# Design review: a minibinder against a phage terminase large subunit

The starting design is an 83-residue minibinder that lays its first strand alongside an exposed strand of its target, a phage terminase large subunit from Hyphomicrobiales (possibly a single domain of it). All structures and outcomes here are predictions, with no experimental measurements behind them.

Target sequence: MRCRAWDFAATQPKPGKQPDWTVGLRMAKVGGIFYVEDVRRDRWSPGDVEKNLKNTASQDGLDVRIRMPEDPGAAGKSDTATKIKLLAGYDVQAIRPTGEKTVRAKPASAQAEAGNVKLVRGPWNETFLDEICAFPNAQHDDQVDAFADALNELALGSTFIL

Starting binder: SEAEARYIEVAAEVREADEDGNQKKPPLFILVDGDEAWIIVIRARDVPAAQRTLARLLDERGFDAEFKPNPALGSLKVRIRRR

Structure prediction before any mutation:
């Protein structure tokens, strides 16, 4: 089973600040091992986010689930609805984050402690691991959020119900 | 694989090597496809001591190691590669 979990930057950067990162993390679960296969991370404009969302979905293929957070409020729901419409034909769902970020990251932390997390070699590896090492006190936690969301999706999705 | 078996074996020894409860949480162990792994100590009271312990263990087991300590956060990231 494979999924890509997204963590999107806010639509408008503050004046004089760089925009936050958008992250798309692809994970596979095979025999109780979680493989982080690819991390896409950039400071895209809102239009570029939509383009890369669609291009990434096409490159990943139809068998990769797509998960994204839904922020509360009308603006967050509208943004999410637009992205879901863009991805017609893919297995796309919005996930509403609940609880504290450290609690949501506990399943991923437990699997990494157990040695059940592997990375596919790529240029993104060290930046990803730097954020993991600094969590929860890092300057950015966008990759940790995406990692936790992907693992939670695949850990729950290991049960097939037909 | 045979290569991954060596990394998994040393991971178990690293988990057991915590002296005097220095690490408040178990370290993370993350394999990279191919020929390296990362050990991530999240919370240690004495990062230099954790580094010395891991350096001795890893050297004795035939691993090269690159250490990236952050004593202010109580963390230590170690990239290891089998010799």
């Amino acid at each position: 089973m494979r999924c890509r979990a997204w963590d999107f930057a806010a639509t408008q950067p503050k004046p004089g600040k760089q925009p936050d990162w958008t992250v798309g993390l692809r994970m596979a679960k095979v025999g109780g091992i979680f493989y982080v296969e690819d991390v896409r991370r950039d400071r895209w404009s809102p239009g570029d986010v939509e383009k890369n969302l669609k291009n990434t979905a096409s490159q990943d293929g139809l068998d990769v689930r797509i998960r994204m957070p839904e922020d509360p409020g009308a603006a967050g729901k509208s943004d999410t609805a637009t992205k879901i419409k863009l991805l017609a034909g893919y297995d796309v769902q919005a996930i509403r984050p609940t609880g504290e970020k450290t609690v949501r990251a506990k399943p991923a932390s437990a699997q990494a402690e157990a040695g059940n997390v592997k990375l596919v070699r790529g240029p993104w590896n060290e930046t990803f691991l730097d954020e993991i090492c600094a969590f929860p006190n890092a300057q950015h936690d966008d990759q940790v959020d995406a990692f936790a969301d992907a693992l939670n999706e695949l850990a729950l999705g290991s049960t097939f119900i037909l | 694989s045979e290569a991954e078996a060596r990394y998994i074996e040393v991971a178990a020894e690293v988990r057991e090597a915590d002296e005097d409860g220095n690490q408040k949480k178990p370290p993370l162990f993350i394999l990279v496809d191919g020929d390296e792994a990362w050990i991530i100590v999240i919370r240690a009271r004495d990062v230099p001591a954790a580094q010395r312990t891991l350096a001795r263990l890893l050297d004795e087991r035939g691993f090269d190691a690159e250490f990236k300590p952050n004593p202010a956060l109580g963390s230590l990231k170690v990239r290891i590669r089998r010799r």

Residues belong to the binder unless marked as the target's. Backbone hydrogen bonds join F29 to target A112, L31 to target V117 and L119, and D33 to target L119. Beside this pairing, W38, I40 and L73 cover the target helix spanning E126 to A134. Salt bridges link E4, E36, K68 and K77 to target K118, R121, E126 and D130, respectively.

## Round 1: I30V+S75A+L76V

With I30V+S75A+L76V, predicted affinity is far lower than at the start. I30 rests against target V117 and L119, while S75 and L76 only graze target C133. Shortening I30 may weaken hydrophobic packing, but the variant has no reliable pose to confirm this.

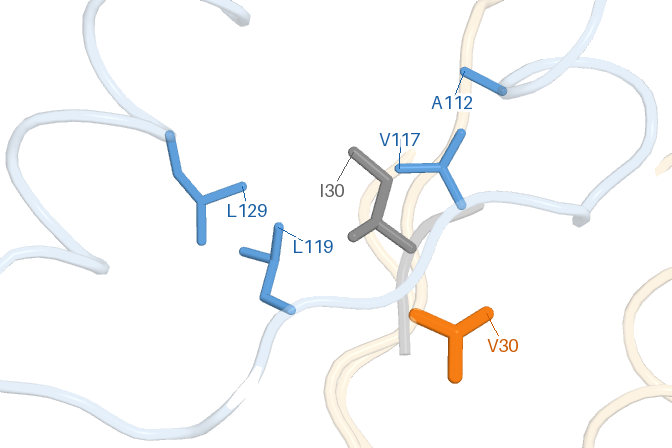
I30V near target A112, V117, L119 and L129, with the old side chain gray, the new one orange and target residues blue. Throughout, dashed lines are the polar contacts of just the one model drawn; only those that persist from model to model count as bonds in the text.

## Round 2: K25R+D35Q

K25R+D35Q scores below the starting design. Neither original loop residue holds a steady target contact, and the variant cannot be placed with confidence, so the loss is unexplained.

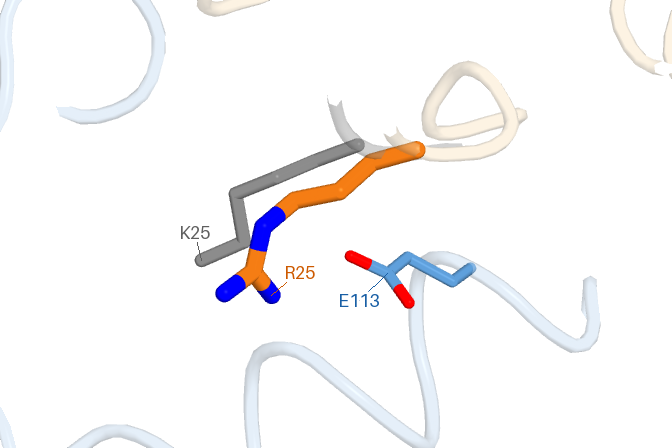
K25R beside target E113.

## Round 3: E4Q+L28F

E4Q+L28F is expected to reduce affinity. Glutamine lacks the charge that pairs E4 with target K118, and phenylalanine adds bulk where L28 meets target A112 and E113. Either could matter, though the new pose is uncertain.

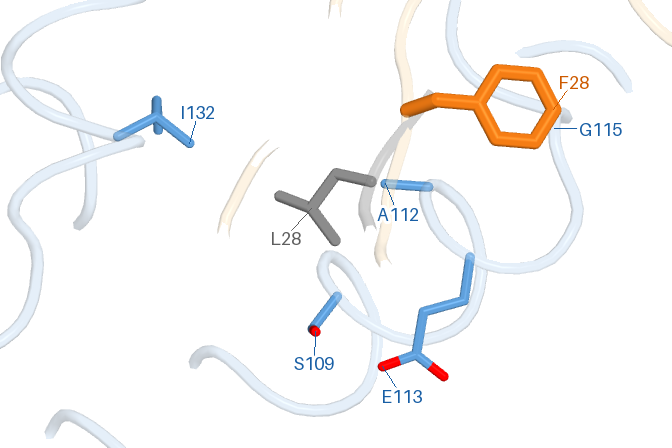
L28F among target S109, A112, E113, G115 and I132.

## Round 4: I42K

I42K scores above the start and becomes the working design. Isoleucine only brushes target I132 and C133, whereas lysine hydrogen-bonds to the backbone of target I132, C133 and F135. Its amine probably satisfies carbonyls left exposed at the helix end, apparently outweighing a lost backbone bond between L31 and target V117.

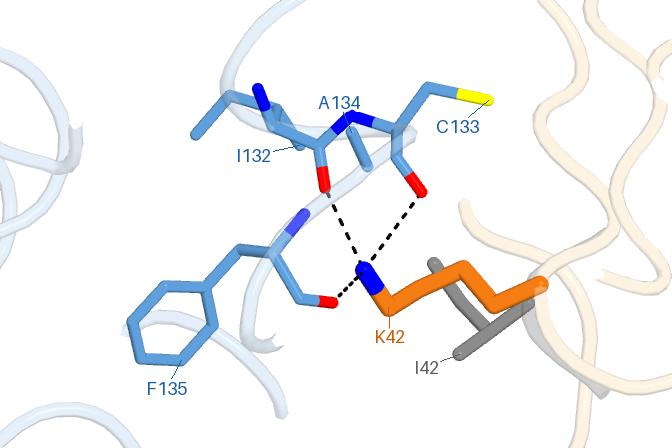
I42K beside target I132, C133, A134 and F135.

## Round 5: P26E+D35Y+E36Q

Predicted affinity is much lower with P26E+D35Y+E36Q. In the working design, D35 and E36 both form salt bridges with target R121, and P26 lies against target E113. The substitutions remove both acids and may introduce repulsion at target E113, although no dependable pose supports either explanation.

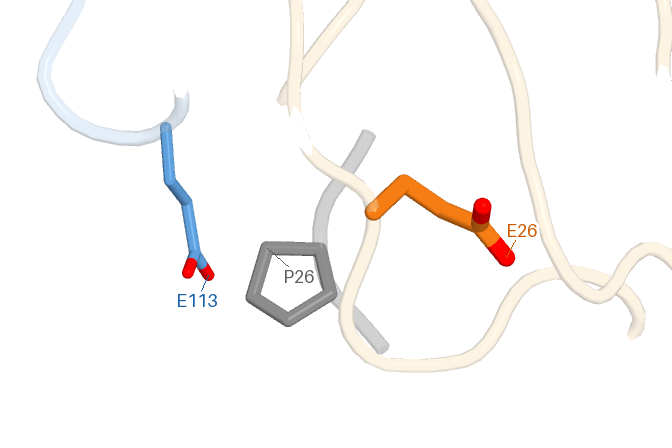
P26E beside target E113.

## Round 6: V32I+D33Q

V32I+D33Q scores below the working design. V32 sits against target L119 and R121, but I32 makes backbone bonds with target V117 and L119, suggesting that the strand slips by one residue. Q33 gains a hydrogen bond to target N125 while giving up aspartate's backbone pairing with target L119 and salt bridge to target R121. P26 and L28 also lose their packing, so the rearrangement seems to cost more than it returns.

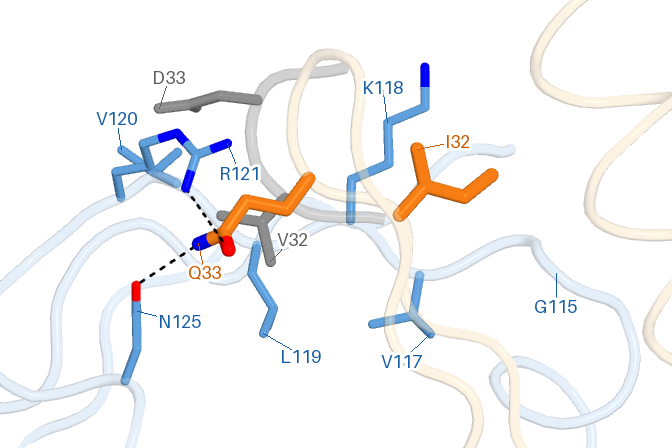
V32I and D33Q near target V117, K118, L119, R121 and N125.

## Round 7: W38Y+K68R

W38Y+K68R is expected to enhance affinity, and both substitutions are kept. Tyrosine preserves tryptophan's contact with target L129 and adds a hydrogen bond to target E126, while R68 loses lysine's salt bridge to that glutamate. A ring with a polar tip plausibly suits this mixed surface, but neither change is tested alone.

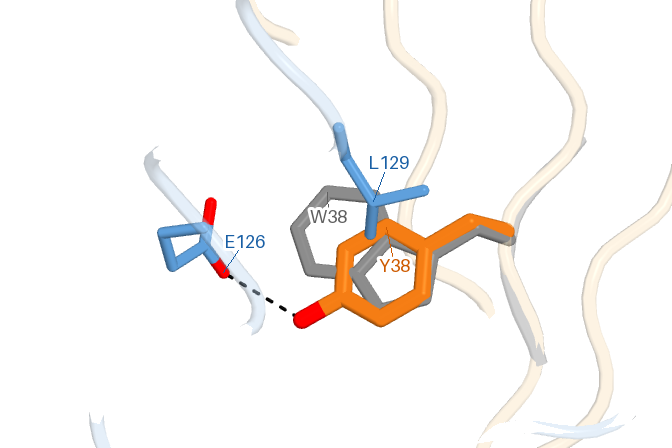
W38Y with target E126 and L129.

## Round 8: P27L+V32E+S75T

Predicted affinity is higher with P27L+V32E+S75T, and all three carry forward. L27 settles against target A112 and E113, and T75 against target C133, where their predecessors made only glancing contact. E32 trades valine's packing on target L119 for a backbone bond to it, and lies against target Y35 and V120.

The strand pairing has moved by one residue: L28, I30 and E32 now make the backbone bonds originally made by F29, L31 and D33. The gain may reflect this new register as much as any single side chain.

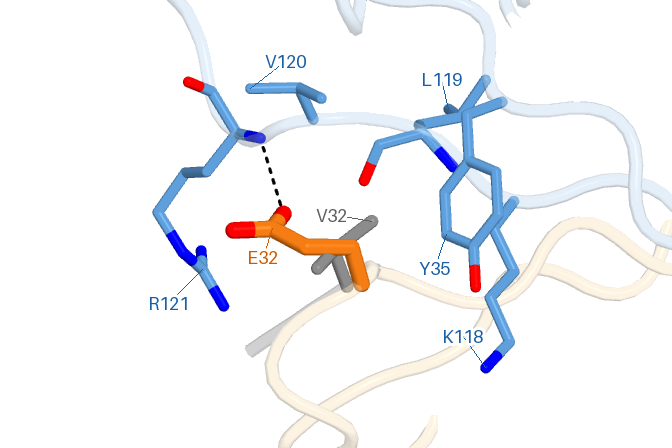
V32E among target Y35, K118, L119, V120 and R121.

## Round 9: I8Y+L27G+L28F

I8Y+L27G+L28F is expected to reduce affinity. Y8 gains a hydrogen bond to the backbone of target G115, but G27 surrenders most of leucine's contact with target A112 and E113. F28 keeps its backbone bond while losing the packing against target G115. Poorer packing, perhaps with added flexibility from glycine, may outweigh the new bond.

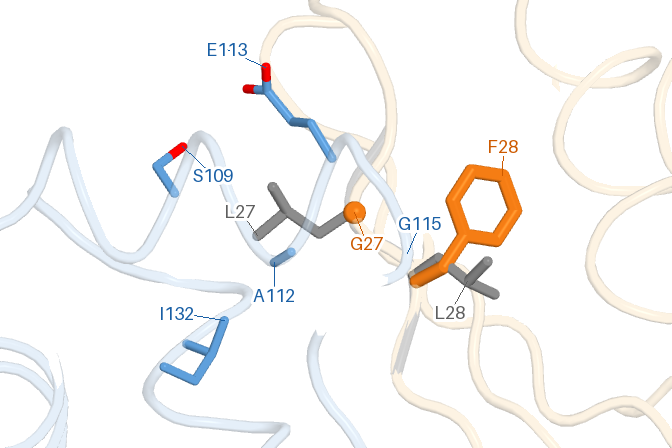
L27G and L28F near target S109, A112, E113, G115 and I132.

## Round 10: P26L

P26L leaves predicted affinity essentially unchanged and is not adopted. Both side chains only skim target E113. Hydrogen bonds appear elsewhere, including one from K25 to target S109, without evident benefit.

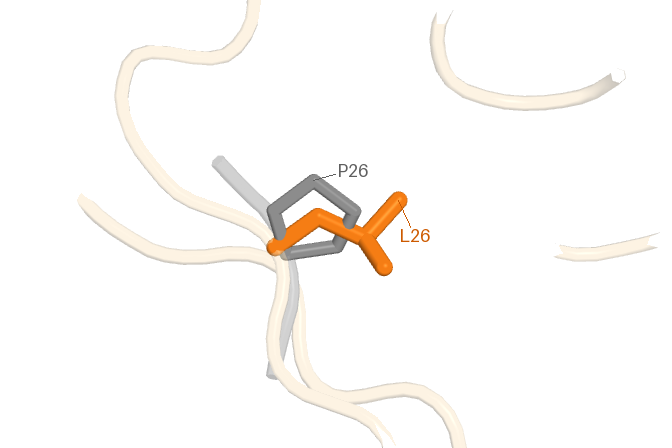
P26L, with no target residue close enough to draw.

## Round 11: I30F+I40W+K77Q

I30F+I40W+K77Q scores far below the working design. F30 retains the strand pairing, and W40 still contacts target C133, though no longer target I132. Q77 loses the salt bridges to target E126 and D130, and Y38 also lets go of target E126. Leaving these acids without partners is a plausible cause, but the two larger aromatics may contribute.

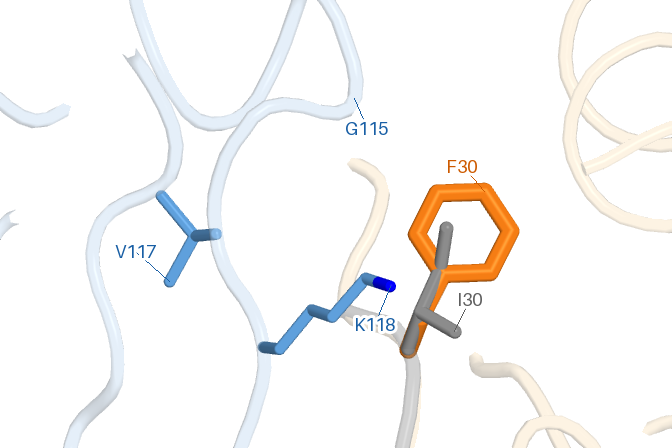
I30F beside target G115, V117 and K118.

## Round 12: E19K

E19K scores about level with the working design, so E19 stays. Neither residue steadily contacts the target, which fits the indifference to a charge reversal.

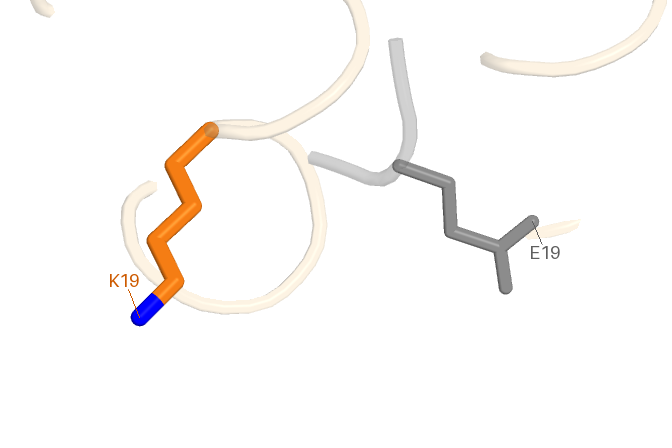
E19K, with the old binder laid onto the new pose and no target residue near enough to draw.

## Round 13: E36M

Predicted affinity holds steady with E36M, which is not kept. Methionine loses the salt bridge to target R121, but D35 forms one instead, and R79 no longer sits close to that like charge. The neighbouring acid seems able to compensate.

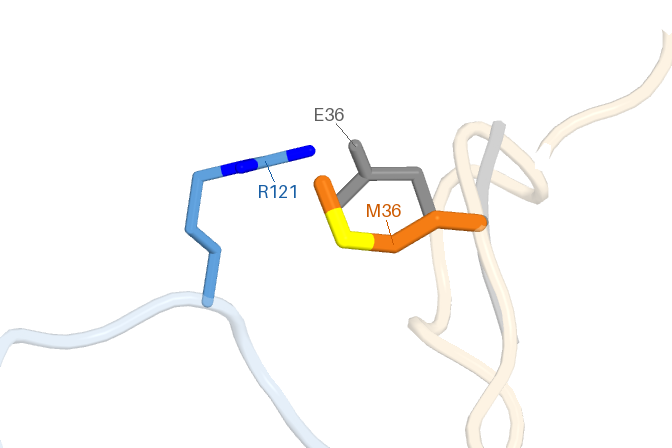
E36M beside target R121.

## Round 14: Q23F+L31M

Q23F+L31M scores above the working design and replaces it. Position 23 has no steady target contact before or after, and M31 lies against target L119 and R121 as leucine does. Flexible methionine may fit better, and R79 is no longer near target R121, but the contacts do not clearly explain the gain.

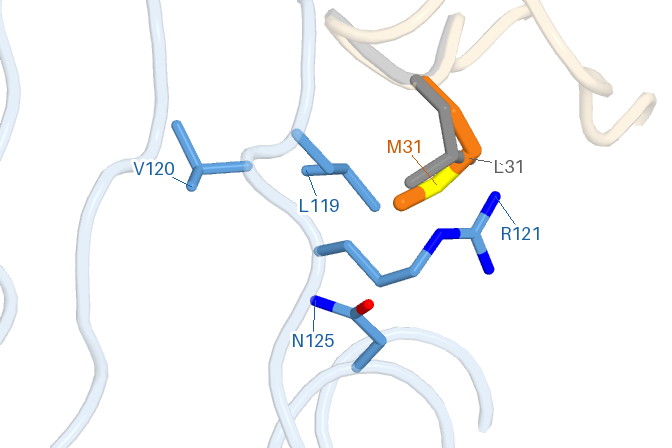
L31M among target L119, V120, R121 and N125.

## Round 15: E36W+K42V

E36W+K42V is expected to reduce affinity sharply. Neither new residue holds onto the target, so the E36 salt bridge to target R121 and the K42 bonds to target I132 and F135 disappear. E32 also loses its pairing with target L119. Since E36M is tolerated and I42K helps on its own, removing lysine is the likelier cause, though tryptophan's bulk may add to it.

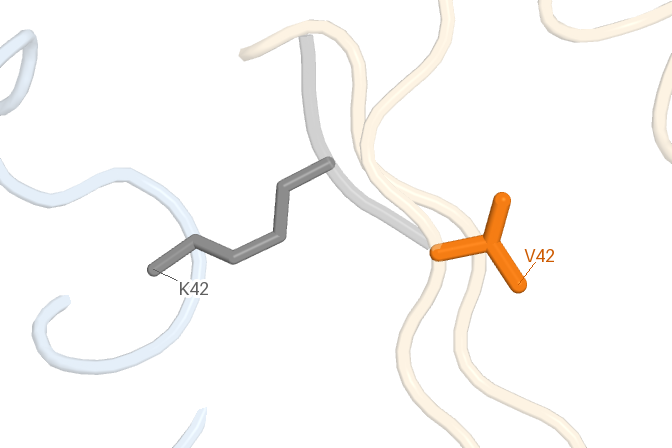
K42V, with the old binder overlaid on the new pose and no target residue within drawing range.

## Round 16: E4D+K25Q+E32M

With E4D+K25Q+E32M, predicted affinity is far lower. D4 keeps the salt bridge to target K118 but not the packing, and Q25 loses contact with target E113. M32 rests on target L119, R121 and N125 without glutamate's backbone bond. The pose shifts and L28 loses its backbone bond to target A112, suggesting that the substitutions together upset the strand pairing.

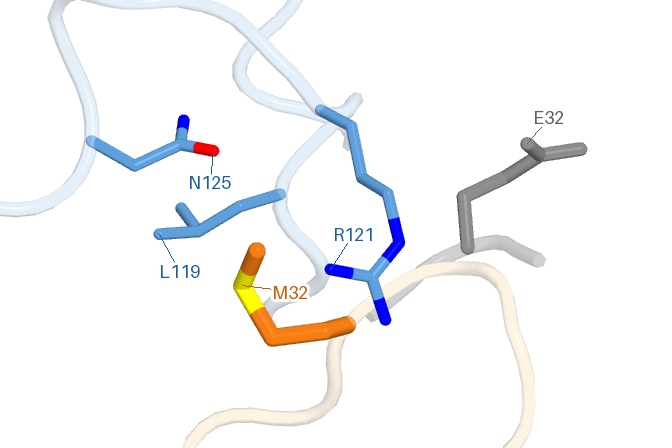
E32M near target L119, R121 and N125, with the old binder laid onto the new pose.

## The final design

The best design is the one from round 14, carrying Q23F+P27L+L31M+V32E+W38Y+I42K+K68R+S75T. Its predicted affinity is far higher than the starting design's, and its interface is modelled with confidence.

Final binder: SEAEARYIEVAAEVREADEDGNFKKPLLFIMEDGDEAYIIVKRARDVPAAQRTLARLLDERGFDAEFRPNPALGTLKVRIRRR

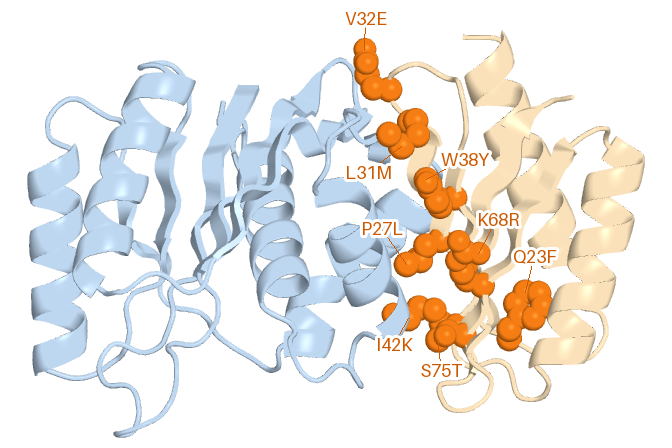
The final complex, with the target pale blue, the binder pale orange and side chains that differ from the start as orange spheres.

## What this target wants

The predictions favor a binder strand that pairs with target A112, V117 and L119 through the backbone of positions 28, 30 and 32. Hydrophobic side chains support it: L27 against target A112 and E113, M31 against target L119, and F29 in a patch formed by target A112, V117, L119, L129, I132 and F147. E32 ends the pairing against target Y35 and V120.

Around this core, the favored design places lysine at 42 for the backbone of target I132 and F135, tyrosine at 38 for target E126 and L129, and lysine at 77 for target E126 and D130. Moderately sized I40, L73 and T75 cover target C133 and A134. An acid at 4 meets target K118, and acids in the 33–36 loop meet target R121.

Positions 19, 26 and 36 each tolerate the single substitution tried. Although the evidence comes from combined substitutions, the predictions argue against removing the lysines at 42 or 77, stripping several acids from the loop, putting glycine at 27, or crowding positions 28, 30 and 40 with large aromatics.